# Side-chain replacements in a nanobody against a Holdemania flavodoxin-like protein

The starting design was a 116-residue nanobody modelled against helices and loops of a flavodoxin-like domain-containing protein from Holdemania. All structures and changes in binding reported here were predicted, not measured.

Target sequence: MKISIVYQSLTGNTRQLAEAVQAVLPSEMLFYIGTPDAEALKADLIFVGSWTDKGLFSQPMLDFLAQCHNKSLALFATCGFGQAEEYYQAILQRTAAKIPADNLILASFACQGRMHESVKQRYQTMQAKEPDNPRWTSLLENYDSALSHPDNTDLQRCQQFARDVLTKIK

Starting nanobody: EVKLVESGGGLVQPGGSLRLSCAASGSDFLFMVMGWYRQTPGKQRDLVADILLSLRANYGDSVKGRFTISRDNTKNTVYLQMNSLKPEDTAVYYCYGMGDDLDDYWGQGTQVTVSS

Co-folded model of the target and the binder:
């Protein structure tokens, strides 16, 4: 059994999840860990992880998933919005719908992740333009809550997700 | 292209209720801030309510406690339940959406009239 972990990370959030997955895999099964690459397609099971963009995995990850055929896949993601299970499931389902149908998606996982400081700056700029609009305060509160994510609980849940996937491939 | 289509406006007596609906098409509805603004002649559009993905709803001070915004992500629809209506709630109500780029999208508006 050969396993690949393929991920893309902008701020390190998705890398943390990828490393959490790696930590629970038998080292002899790990064939590839890194960014999208055709070499990763030689594996039987591929963990595919991405930050999210407009409700989907990143375009480089969508391009990689389009090349997957007859694979077992496990999807993981980070998103800037917290306590958003319905939203996380929508991202994972929309991403899954873009994957060639001959693949088997064994499980999926998502959690909150830290957002880049430029997001805070944009919200603050808009708040200055609309100081009476409570929307910007709500978005800034979410930004602040995201700063500590992925946290230890998120990483432990990600590891359990990976262990659960391993029980399905025997 | 995002399109927003409102319905549910009309004439109502003070103390009455109305429910506005806004159907979004051709959009990534789940990833948009959705909401309602209202406008009376000669004034700027004022925020009535919005709802940010899975975050809590926000309300303008004059409608807090009387109006409730909700969204149905399976129908790409946002609702505004308006209770305890007052003559000062008379306005054109506009459905509003904001995408990730902070671009604004507007419906055509629906008239709500509360007769005294």
């Amino acid at each position: 059994m050969k396993i690949s972990i393929v991920y893309q990370s902008l701020t390190g959030n998705t890398r943390q999840l990828a490393e959490a997955v790696q930590a629970v895999l038998p080292s002899e099964m790990l064939f590839y860990i890194g960014t999208p690459d055709a070499e990763a397609l030689k594996a039987d099971l591929i963990f595919v992880g991405s930050w999210t963009d407009k409700g989907l995995f990143s375009q480089p990850m969508l391009d990689f998933l389009a090349q997957c055929h007859n694979k077992s896949l496990a999807l993981f993601a980070t998103c800037g919005f917290g306590q958003a299970e319905e939203y996380y499931q929508a991202i994972l389902q929309r991403t899954a719908a873009k994957i060639p149908a001959d693949n088997l998606i064994l499980a999926s996982f998502a959690c909150q992740g830290r957002m880049h400081e430029s997001v805070k700056q944009r919200y603050q700029t808009m708040q200055a333009k609309e100081p009476d609009n409570p929307r910007w305060t709500s978005l800034l509160e979410n930004y602040d809550s995201a700063l500590s994510h992925p946290d230890n609980t998120d990483l432990q849940r990600c590891q359990q997700f990976a262990r659960d996937v391993l029980t399905k491939i025997k | 292209e995002v399109k927003l289509v409102e319905s549910g406006g009309g004439l109502v007596q003070p103390g009455g209720s109305l429910r506005l609906s806004c159907a979004a098409s051709g959009s990534d509805f789940l990833f948009m801030v959705m909401g309602w603004y209202r406008q009376t002649p000669g004034k700027q559009r004022d925020l009535v309510a919005d709802i940010l993905l899975s975050l809590r709803a926000n309300y303008g001070d004059s409608v807090k406690g009387r109006f409730t915004i909700s969204r149905d992500n399976t129908k790409n629809t946002v609702y505004l339940q308006m209770n305890s209506l007052k003559p000062e709630d008379t306005a054109v109500y506009y459905c509003y959406g904001m995408g990730d780029d902070l671009d604004d999208y507007w419906g055509q508006g629906t008239q709500v009239t509360v007769s005294s």

Numbering runs sequentially along each chain and follows no antibody scheme. Binder V33, Y37, D50, L52, Y96 and M98 gathered around target R135. Binder F31, L53 and L55 covered a patch including target F81 and Y87, while binder D28 and R56 formed salt bridges with target R94 and E141, respectively. Each variant was compared with the parent sequence, meaning the best design at that point.

## D50A

Binder D50, in CDR2, formed a salt bridge with target R135. Model output for D50A indicated impaired binding to the target. The variant could not be placed reliably, plausibly because alanine left the arginine without its countercharge.

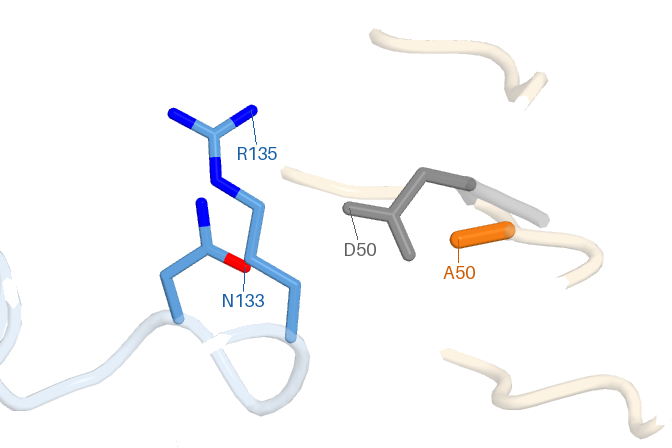
D50A beside target N133 and R135, with the old side chain gray, the new one orange and target residues blue. Dashes in these pictures mark polar contacts in a single prediction; the description keeps to bonds found in a majority of the models.

## L52T

Binder L52, also in CDR2, rested against target R135, S138 and L139. On this prediction, L52T would make binding weaker. No dependable binding arrangement emerged. The shorter, more polar threonine probably supplied too little hydrophobic surface.

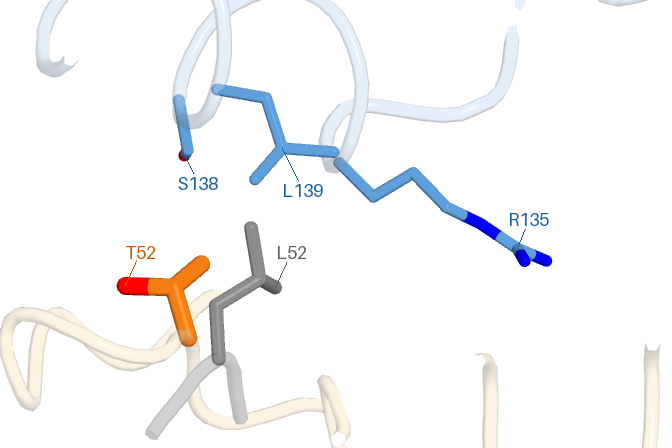
L52T with target R135, S138 and L139.

## L52K

Lysine next replaced the same leucine beside target R135, S138 and L139. Variant L52K behaved in the model as a compromised binder, and its position on the target was uncertain. A positive charge near R135 may have been unfavorable, and both replacements were consistent with a need for nonpolar packing here.

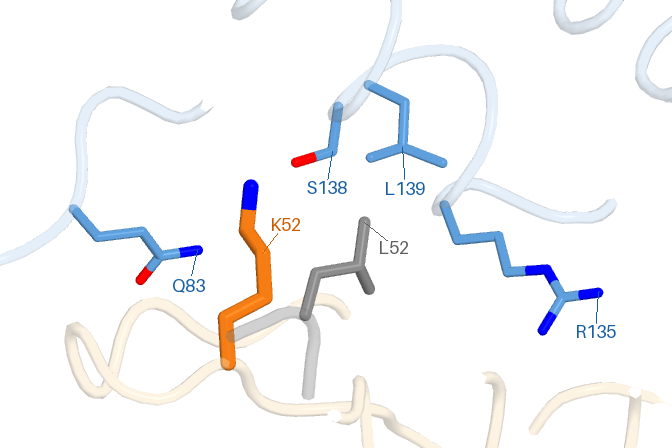
L52K with target Q83, R135, S138 and L139.

## Y96G

Binder Y96, in CDR3, lay against target R135 and hydrogen-bonded to it. The predicted interaction made by the Y96G variant lost strength against the parent sequence. The model settled on no clear complex, likely because glycine offered neither a ring nor a hydroxyl to hold the arginine.

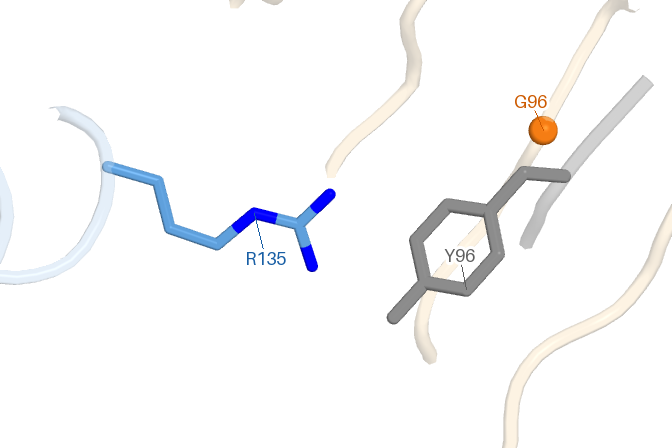
Y96G with target R135.

## D50Y

Tyrosine replaced binder D50, the salt-bridge partner of target R135. The model suggested that D50Y left affinity lower than before, and gave no trustworthy placement. With both a small and a large neutral residue faring worse, the missing negative charge was the simplest explanation.

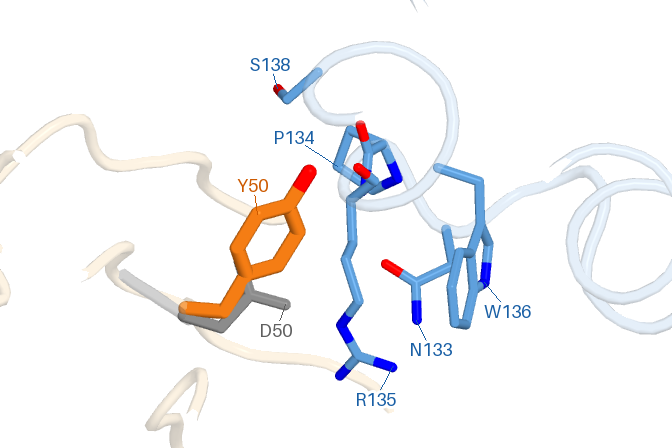
D50Y laid onto the earlier design's pose, with target N133, P134, R135, W136 and S138.

## V33E

Binder V33, in CDR1, sat against target R135. Model output for V33E showed impaired binding, with no well-defined docking geometry. Although glutamate can pair with arginine, it may have been poorly accommodated where binder D50 already supplied an acid.

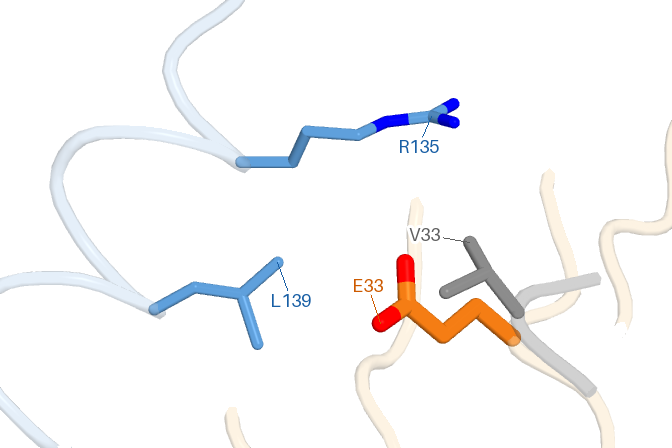
V33E with target R135 and L139.

## L30I

Binder L30, in CDR1, only grazed target Y87 and A90. On this prediction, L30I would make binding much stronger. Isoleucine settled against target E86 and A90, binder S27 gained a hydrogen bond to target R94, and binder F31 reached target I91. Branching closer to the backbone may have seated the whole loop better on this helix. L30I entered the parent sequence.

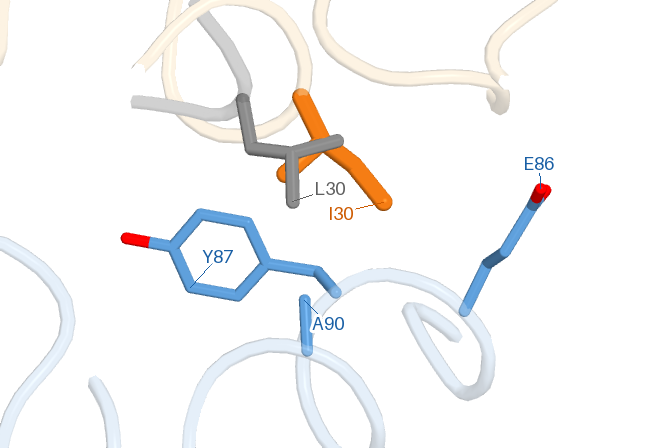
L30I with target E86, Y87 and A90.

## L53P

Binder L53, in CDR2, contacted the aromatic target residues F81 and Y87. Variant L53P behaved in the model as a greatly improved binder and was carried forward.

Proline kept both aromatic partners. Binder F31 gained target K54 and lost A90, binder I30 lost target E86, and the salt bridge from binder D28 to target R94 disappeared. Binder D100 also came near the like-charged target D53. These shifts did not readily explain the gain, though proline may have stiffened CDR2 in a suitable shape.

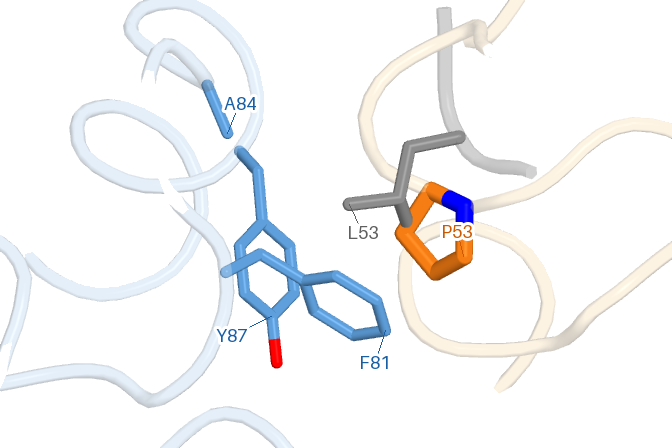
L53P with target F81, A84 and Y87.

## N58H

Binder N58, in CDR2, leaned on target P134 and hydrogen-bonded to S138. The predicted interaction made by the N58H variant roughly kept the strength of the parent sequence. Histidine preserved both contacts and added packing against target R135. Binder Y37 gained hydrogen bonds to target E130 and N133, while binder M98 lost its packing with R135. Histidine apparently did much the same job as asparagine, and N58 was retained.

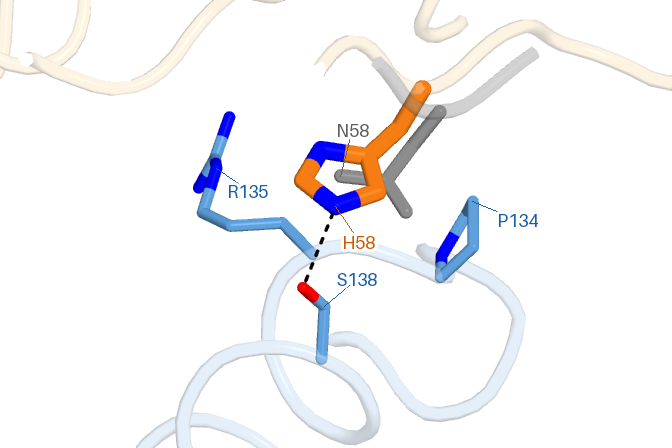
N58H with target P134, R135 and S138.

## Y59R

Binder Y59, in CDR2, had only marginal contact with target P134. The model suggested that Y59R left affinity lower than before. Arginine was equally peripheral, so the contacts did not account for the loss. The tyrosine, which was kept, may have supported the nanobody's own structure.

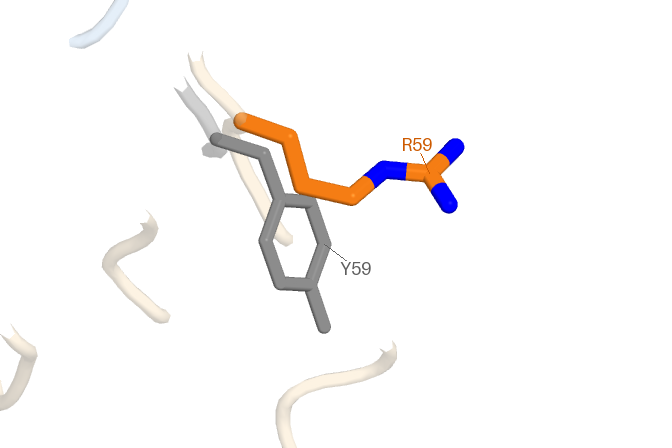
Y59R, with no target residue close enough to be drawn.

## L55G

Binder L55, in CDR2, had initially covered target F81 but by now merely brushed E86. Model output for L55G indicated improved binding. Glycine made no persistent target contact, and binder L102 lost packing against target R122, so the contacts offered no explanation. Glycine possibly eased the turn near binder P53. L55G joined L30I and L53P in the parent sequence.

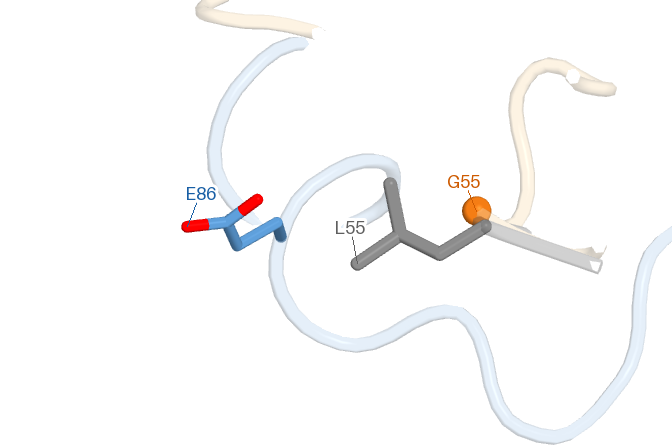
L55G with target E86.

## V33W

In this parent sequence, binder V33 touched target R135 only lightly. On this prediction, V33W would make binding much weaker. No reliable complex was obtained, perhaps because the bulky indole crowded the residues surrounding the arginine.

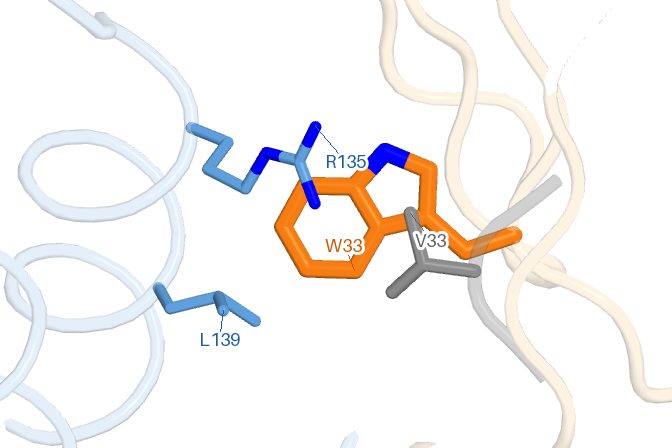
V33W with target R135 and L139.

## R56Y

Binder R56, in CDR2, lay against target S138, hydrogen-bonded to it and formed a salt bridge with E141. Variant R56Y behaved in the model as a severely compromised binder. Tyrosine kept only the packing with S138. Elsewhere, binder F31, D50 and S54 lost packing against target Y87, R135 and A84, respectively. Removing the charge pair and hydrogen bond probably loosened the wider interface.

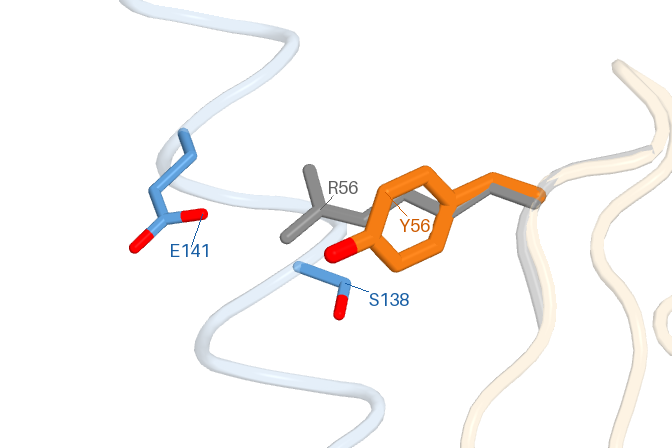
R56Y with target S138 and E141.

## V33D

Aspartate replaced binder V33 at its glancing contact with target R135. The predicted interaction made by the V33D variant lost a great deal of strength against the parent sequence.

Aspartate did form a salt bridge with R135, and binder L47 and N58 gained packing with target N133 and R135, respectively. However, binder D100 lost a salt bridge to target K54. Taken with V33E and V33W, this suggested a site suited to a small nonpolar residue, where a new ion pair might not repay the cost of burying a charge.

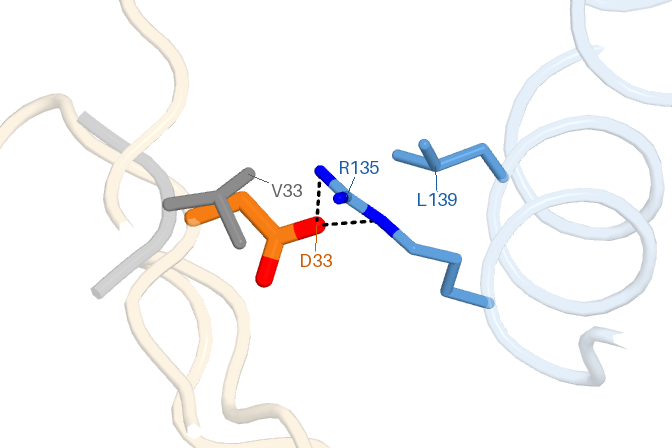
V33D with target R135 and L139.

## R56N

Asparagine replaced binder R56, the partner of target S138 and E141. The model suggested that R56N left affinity far lower than before. Asparagine held no lasting target contact. Binder L52 and L102 gained packing with target S138 and R122, respectively, but binder D50 and S54 lost theirs with target R135 and A84, and binder D100 lost its bridge to target K54. As with tyrosine, the likely deficit was a long, positively charged side chain.

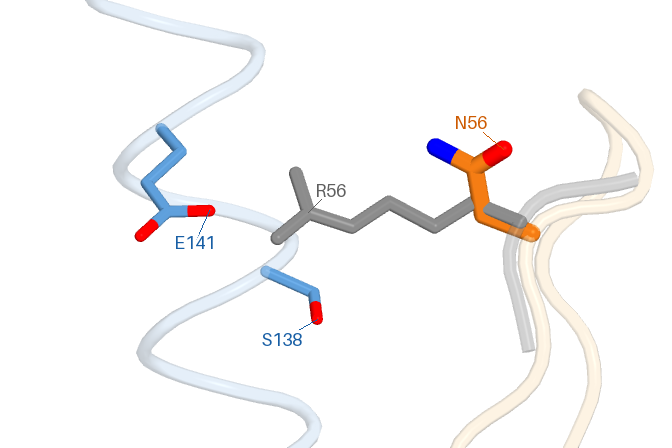
R56N with target S138 and E141.

## Final design and the target's preferences

The best design carried L30I, L53P and L55G. It was predicted to bind far better than the start, and its interface was modelled with confidence.

Final sequence: EVKLVESGGGLVQPGGSLRLSCAASGSDFIFMVMGWYRQTPGKQRDLVADILPSGRANYGDSVKGRFTISRDNTKNTVYLQMNSLKPEDTAVYYCYGMGDDLDDYWGQGTQVTVSS

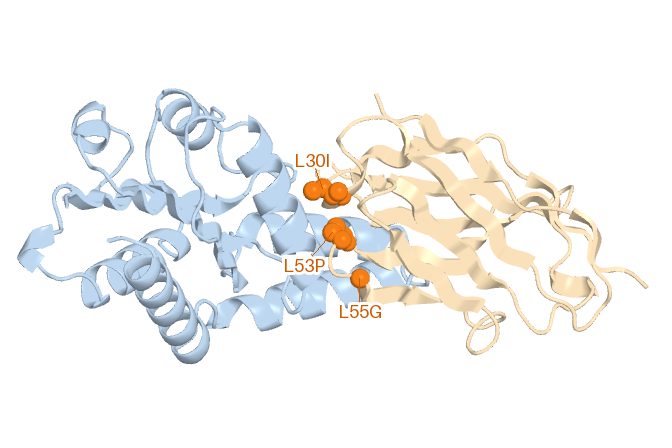
The whole final complex, with the target pale blue, the binder pale orange and side chains that differ from the start as orange spheres.

The predictions favored a binder that surrounded target R135 with an acid at position 50 and a hydrogen-bonding aromatic at 96, accompanied in the model by Y37 and M98. They also favored arginine at 56 to reach target S138 and E141, and accepted either asparagine or histidine at 58.

Around target F81 and Y87, the preference was for nonpolar binder side chains: isoleucine at 30, leucine at 52 and proline at 53, with glycine nearby at 55.

The replacements to avoid, on these predictions, were neutral residues at binder positions 50 and 56, polar or charged ones at 52, acidic or bulky ones at 33, and loss of the tyrosines at 59 and 96. An added salt bridge to target R135 was not enough on its own to improve predicted binding.